# A nanobody against a YdhG-like protein

The starting design is a nanobody that lays CDR2 along a loop and a helix of its target, a YdhG-like domain-containing protein from Actinomycetes, with CDR1 and CDR3 also making contact. All structures and binding outcomes here are computed, not measured.

Target: MTTDWRAARADEVRTLILQADPDITEEIKWRKPSNPDGVPTFSLDGLVCTLETYKDKIKVTFAQGASLPDPGQVLNASLTAGTRRAVDLKENDQLDADAFVELIRAAVAFSRK

Starting design: EVQLVESGGGLVQPGGSLTLSCAASGFIYSLDVMAWYRQAPGKKRELVAGILGQIVIKYMDSVKGRFTISRDNAKNSVYLQMNSLRAEDTAVYYCARDSKSYSFGENYDHWGQGTLVTVSS

Co-folded model of the target and the binder:
């Protein structure tokens, strides 16, 4: 079996999240038999975002995404949720590195409140 | 040892297009950052476009919407499609690789020799 494209995309996004702020830490949460790899969870003084793998996409979720400035319009999913917003990336979607880093930094600033 | 060889430069009229290619010899990890830089005479070298992996992309503001970076890991190659070229795009264009920091910084560990792009008025 060739490399799963979702794993490759998750690695690219994970790398970018960790570079947005050197103090961001990663924990793998919710390991279980149905998902033995768990869910990467990124924190700095509080939750910043999670990175989940689905059958047809990867999803970066910001629990308070509705409160984040997003001038680059990176948030494209969970738009009808109360506070949660997400970035969904399908196989051929592209991600603007600067816009995403700005969103991550906004989430860091929010979590420090 | 990694070597980077750029090609595709040349003389083009304003408004024209060119495609630059960067062929890598040696091993390139799929998560390495590959980038195009340019340097005009008397100016500092500046990032034009960068790509981390396959989909994480950065452009300098003045080329956004006109240039497209892409990467073909099977061919060990990176491309820069340059459209709507302007006189200020005249420069030597360099391909660069960062295997250590995985960031769009300026600490690249491999550089090509460059390919000249001239946009004549």

Numbering is sequential along each chain, without an antibody scheme. Binder Ile55 and Ile57 pair with the target backbone around Leu95 and Ala97, while binder Lys58 and Lys64 form salt bridges with target Asp98 and Asp96. CDR3 reaches target Gln19. Each mutant is made from, and compared with, the best so far, called the working design.

## Across the binding face

Binder Leu31 rests on target Asp11 and Glu12, and binder Lys58 pairs with target Asp98. What do L31V and K58R do together?

Prediction: Predicted binding is far weaker, and no reliable pose emerges. Both mutations keep the chemical class, so reach or shape may matter, but neither can be singled out.

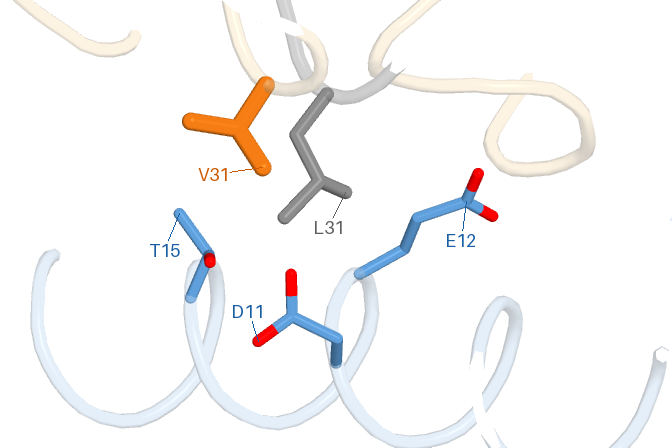
L31V near target Asp11, Glu12 and Thr15, with the old side chain gray, the new one orange and the target blue. Dashes in these pictures mark polar contacts in a single prediction; some don't hold up in repeat predictions, and the text doesn't count them.

Binder Ile57 lies against target Gln94 and pairs with the backbone of target Leu95 and Ala97. How does I57T fare?

Prediction: It ranks worse, with an uncertain placement. Threonine offers less nonpolar surface, but the contacts do not establish a cause.

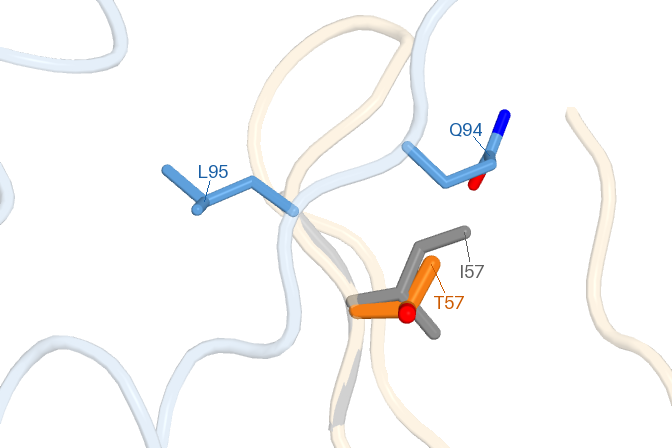
I57T beside target Gln94 and Leu95.

Binder Val56 sits among target Glu12, Leu16, Leu95 and Ala97, while the backbone of binder Ser101 hydrogen-bonds to target Gln19. What follows from V56I with S101G?

Prediction: Predicted affinity is higher, and both mutations enter the working design. Each position keeps its partners. Isoleucine may fill the largely hydrophobic patch better, or glycine may ease the CDR3 backbone; this mutant cannot separate the two.

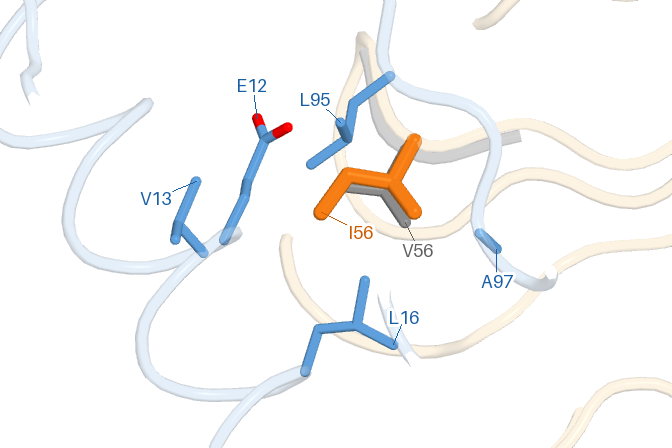
V56I among target Glu12, Val13, Leu16, Leu95 and Ala97.

## The target helix at Arg9 and Glu12

Binder Gln54 hydrogen-bonds through its backbone to target Glu12. What happens with Q54E?

Prediction: The mutation is predicted to improve binding and is carried forward. Glu54 keeps the backbone bond and adds a salt bridge to target Arg9. Because glutamate and glutamine are nearly the same size, the new charge pair is the likely reason.

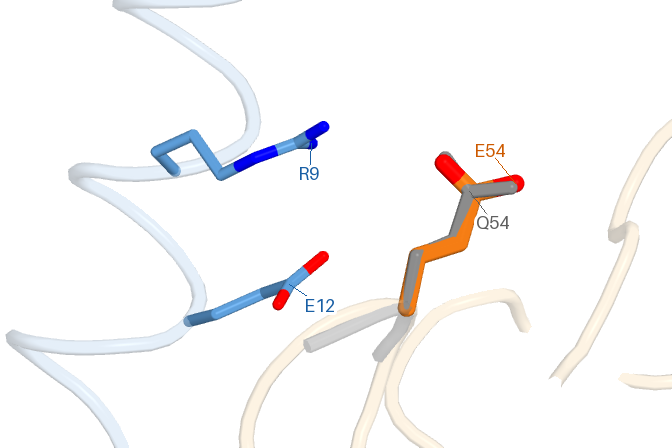
Q54E with target Arg9 and Glu12.

In the working design, binder Leu31 leans on target Glu12. How does L31H compare?

Prediction: It ranks far worse. His31 only grazes target Asp11, and binder Ile55 loses its backbone bond to target Glu12. The flat, polar ring may fit poorly against the helix, with consequences that extend to CDR2.

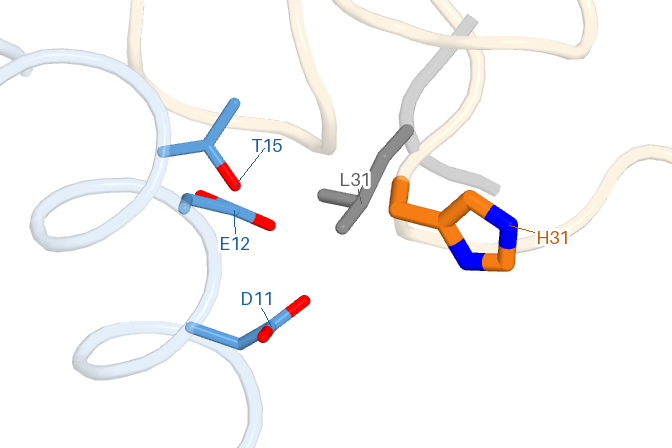
L31H near target Asp11, Glu12 and Thr15.

## CDR2 along the target loop

Binder Ile56 contacts target Glu12, Leu16, Leu95 and Ala97. What is the effect of I56T?

Prediction: Predicted affinity is much lower, and the binder cannot be placed with confidence. Threonine is about the size of valine, which this site accepts, so the likely trouble is a hydroxyl group facing leucines that offer it no side-chain hydrogen bond.

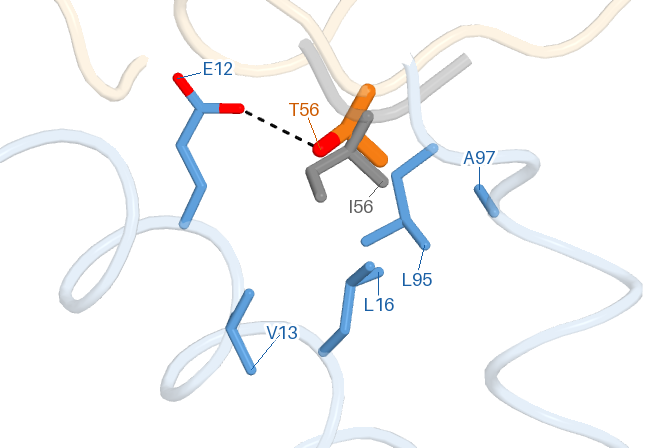
I56T among target Glu12, Val13, Leu16, Leu95 and Ala97.

Binder Ile55 rests against target Arg9, and its backbone bonds to target Glu12 and Leu95. What does I55L do?

Prediction: It is predicted to impair binding greatly. Leu55 keeps those interactions and also presses against target Glu12, Leu89, Gln94 and Leu95, but binder Leu52 loses touch with target Thr15. Moving the branch point may shift how CDR2 sits: touching more residues need not mean fitting better.

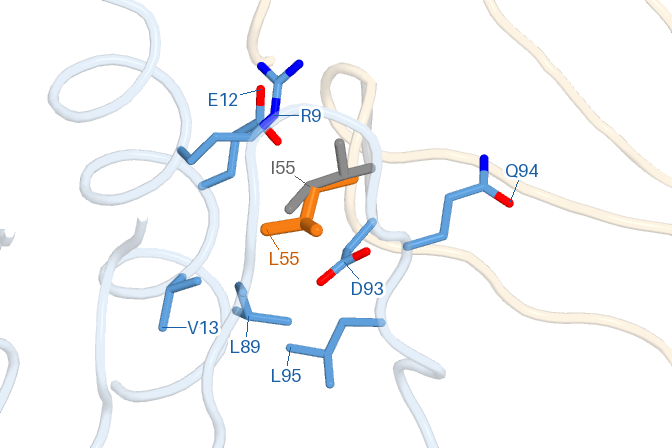
I55L with target residues including Arg9, Glu12, Leu89, Gln94 and Leu95.

Binder Ile57 lays its side chain on target Gln94, and the backbone of binder Tyr102 bonds to target Gln19. Where does I57A with Y102Q rank?

Prediction: It ranks about the same, so the working design stays. Ala57 keeps the backbone pairing but leaves target Gln94, which now hydrogen-bonds to binder Tyr59 and the backbone of binder Ile69. Binder Gln102 hardly reaches target Gln19. The new bonds may offset the losses. Since alanine is tolerated here, small size alone seems not to explain the I57T result.

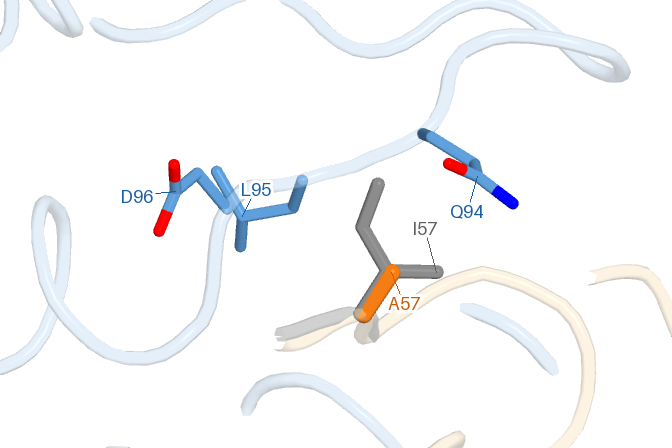
I57A beside target Gln94, Leu95 and Asp96.

Binder Glu54 forms the salt bridge to target Arg9, and binder Ile56 covers the patch around target Leu16 and Leu95. What comes of E54Y with I56V?

Prediction: Predicted binding is much weaker, with no dependable pose. Tyrosine cannot supply the negative charge, and its ring may crowd the helix. Valine was compatible with the starting pose, which casts suspicion on E54Y without isolating it.

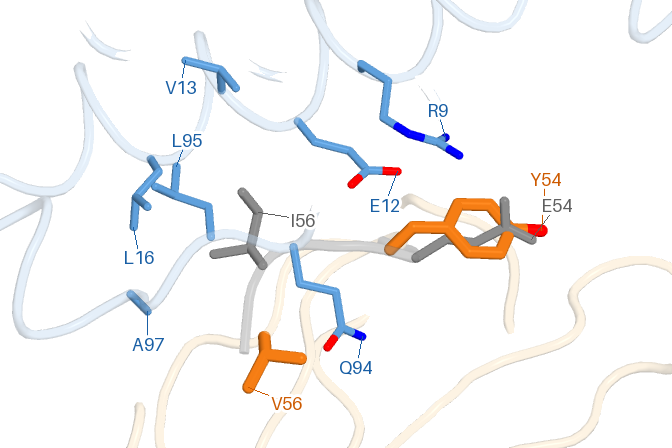
E54Y and I56V laid onto the earlier design's pose, near target Arg9, Glu12, Leu16, Leu95 and Ala97.

Binder Glu54 and Ile55 both meet target Arg9 with their side chains and target Glu12 with their backbones. How do E54D and I55L perform?

Prediction: The mutant ranks far worse, and its position on the target is unresolved. I55L was already very costly alone, so whether the shorter aspartate can replace glutamate remains open.

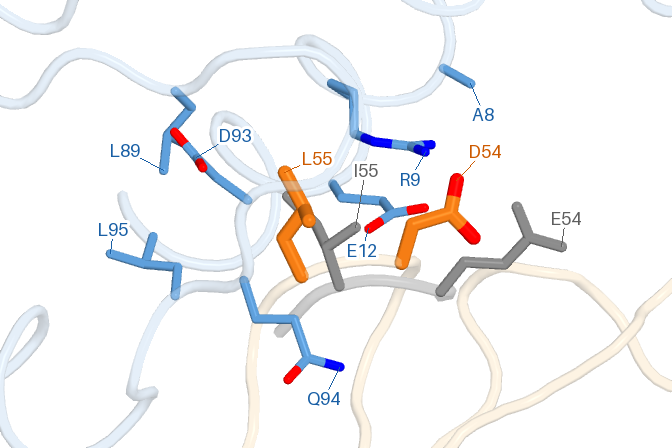
E54D and I55L laid onto the earlier design's pose, near target Arg9, Glu12, Leu89 and Leu95.

Binder Ile55 and Ile57 lie against target Arg9 and Gln94, respectively. What about I55R with I57N?

Prediction: Predicted affinity is lower. Arg55 hydrogen-bonds to target Asn92 and the backbone of target Glu91, but loses its bond to target Glu12 and brings positive charge near target Arg9. Asn57 bonds to target Gln94, and binder Ile56 gains contact with target Val13. Meanwhile, binder Leu52 leaves target Thr15, and binder Gly101 loses its bond to target Gln19. Repulsion and the lost contacts plausibly outweigh the additions.

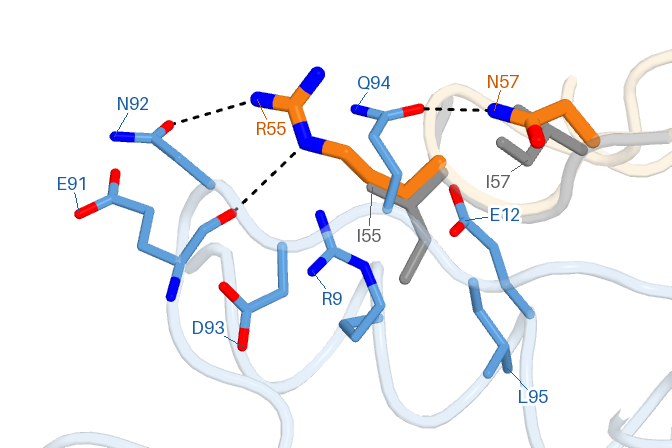
I55R and I57N with target residues including Arg9, Glu91, Asn92 and Gln94.

## CDR3 and the neighboring loops

Binder Leu31 touches target Glu12, and binder Phe104 touches target Ala97. What results from L31H with F104Y?

Prediction: The pair is predicted to impair binding severely and yields no trustworthy pose. L31H alone could account for this, so little can be concluded about tyrosine at 104.

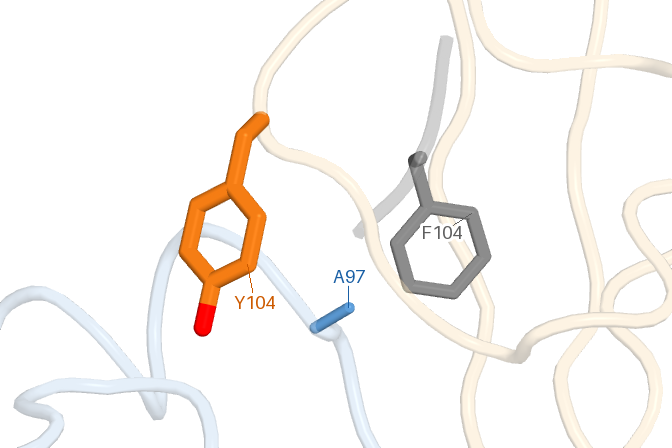
F104Y laid onto the earlier design's pose, beside target Ala97.

The backbone of binder Gly101 bonds to target Gln19. How does G101T fare?

Prediction: Predicted binding is essentially unchanged, and glycine stays. Thr101 merely brushes target Gln19, suggesting that this particular bond contributes little.

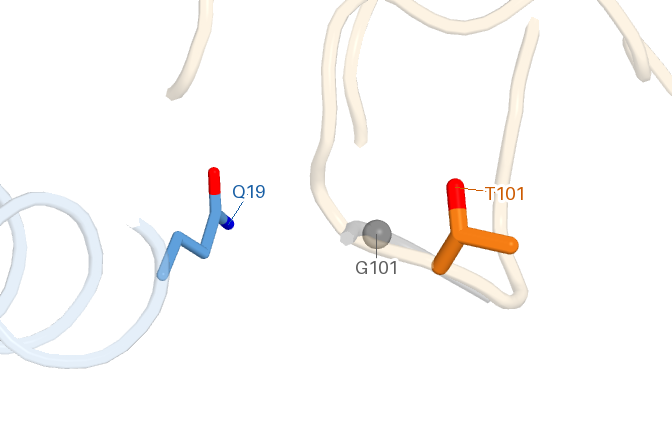
G101T beside target Gln19.

Binder Glu54 pairs with the charge of target Arg9, and binder Ile55 rests on the same residue. What do E54W and I55R do?

Prediction: Predicted affinity is far lower, and no convincing arrangement appears. Replacing the acid with a bulky ring while adding a positive neighbor probably turns attraction to target Arg9 into repulsion, though each mutation's share is unknown.

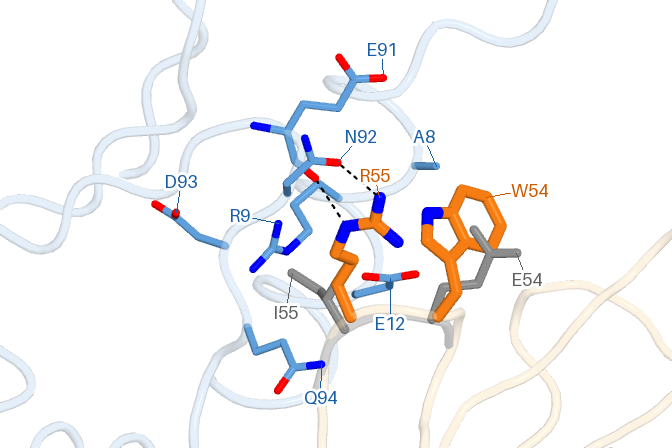
E54W and I55R with target residues including Arg9, Glu12, Glu91 and Asn92.

Binder Ser103 makes only glancing contact with target Gln19. What is the effect of S103I?

Prediction: Predicted binding is much stronger, and the mutation joins the working design. Ile103 lies against target Ala97 and bonds through its backbone to target Gln19. Binder Phe104 now also reaches target Leu16 and Val101. The branched, nonpolar side chain probably helps both directly and by seating the neighboring ring on a hydrophobic surface.

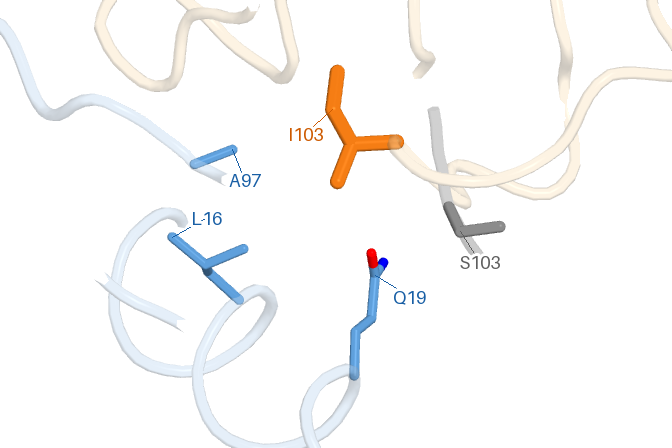
S103I with target Leu16, Gln19 and Ala97.

Binder Ile55 leans on target Arg9, while binder Phe104 spans target Leu16, Gln19, Ala97, Asp98 and Val101. How does I55T with F104S compare?

Prediction: It ranks worse. Thr55 keeps the old contacts and adds a hydrogen bond to target Glu12, and binder Ile57 gains contact with target Asp96. However, Ser104 finds no consistent partner, and binder Ile103 loses its bond to target Gln19. Removing the ring is the likelier cause, although it is not tested alone.

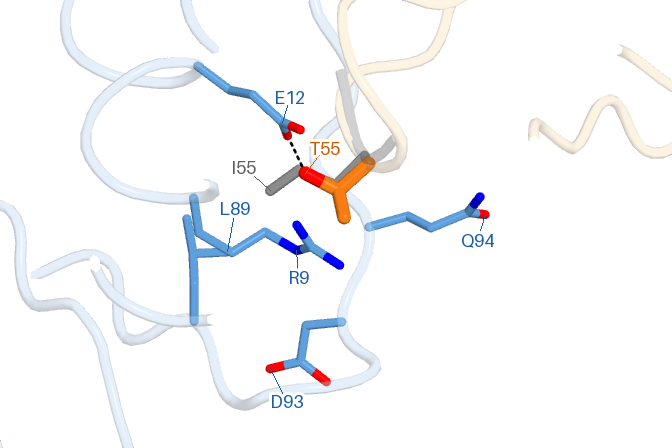
I55T with target Arg9, Glu12, Leu89, Asp93 and Gln94.

## The whole interface

The best design carries Q54E, V56I, S101G and S103I. It ranks far better than the start, and its interface is predicted with confidence.

Final design: EVQLVESGGGLVQPGGSLTLSCAASGFIYSLDVMAWYRQAPGKKRELVAGILGEIIIKYMDSVKGRFTISRDNAKNSVYLQMNSLRAEDTAVYYCARDSKGYIFGENYDHWGQGTLVTVSS

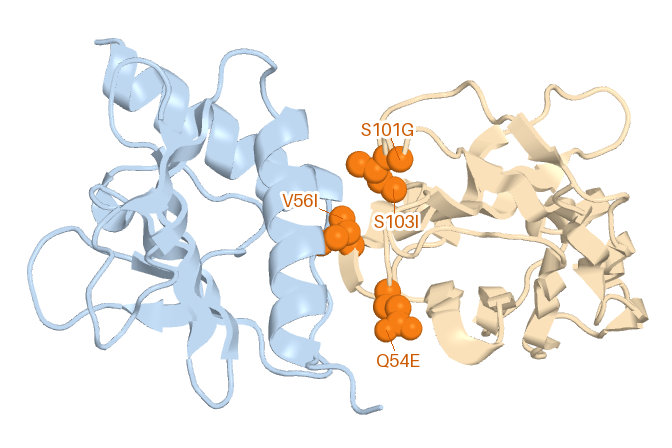
The final complex, with the target pale blue, the binder pale orange and the side chains that differ from the start as orange spheres.

The predictions favor a CDR2 that pairs with the backbone of target Leu95 and Ala97. Within it, they favor glutamate at 54 facing target Arg9, isoleucine at 55, and a nonpolar side chain such as isoleucine at 56 against target Leu16 and Leu95. In CDR3, they favor isoleucine at 103 and phenylalanine at 104, covering target Leu16, Ala97 and Val101. Binder Leu31 and the salt bridges from binder Lys58 and Lys64 are retained, though neither lysine is tested alone.

Binder position 101 appears tolerant, and 57 and 102 accept alanine and glutamine together. The predictions disfavor histidine at 31, leucine at 55 and threonine at 56 or 57. Less directly, paired mutations argue against aromatic rings at 54, positive charge at 55 and removing the ring at 104.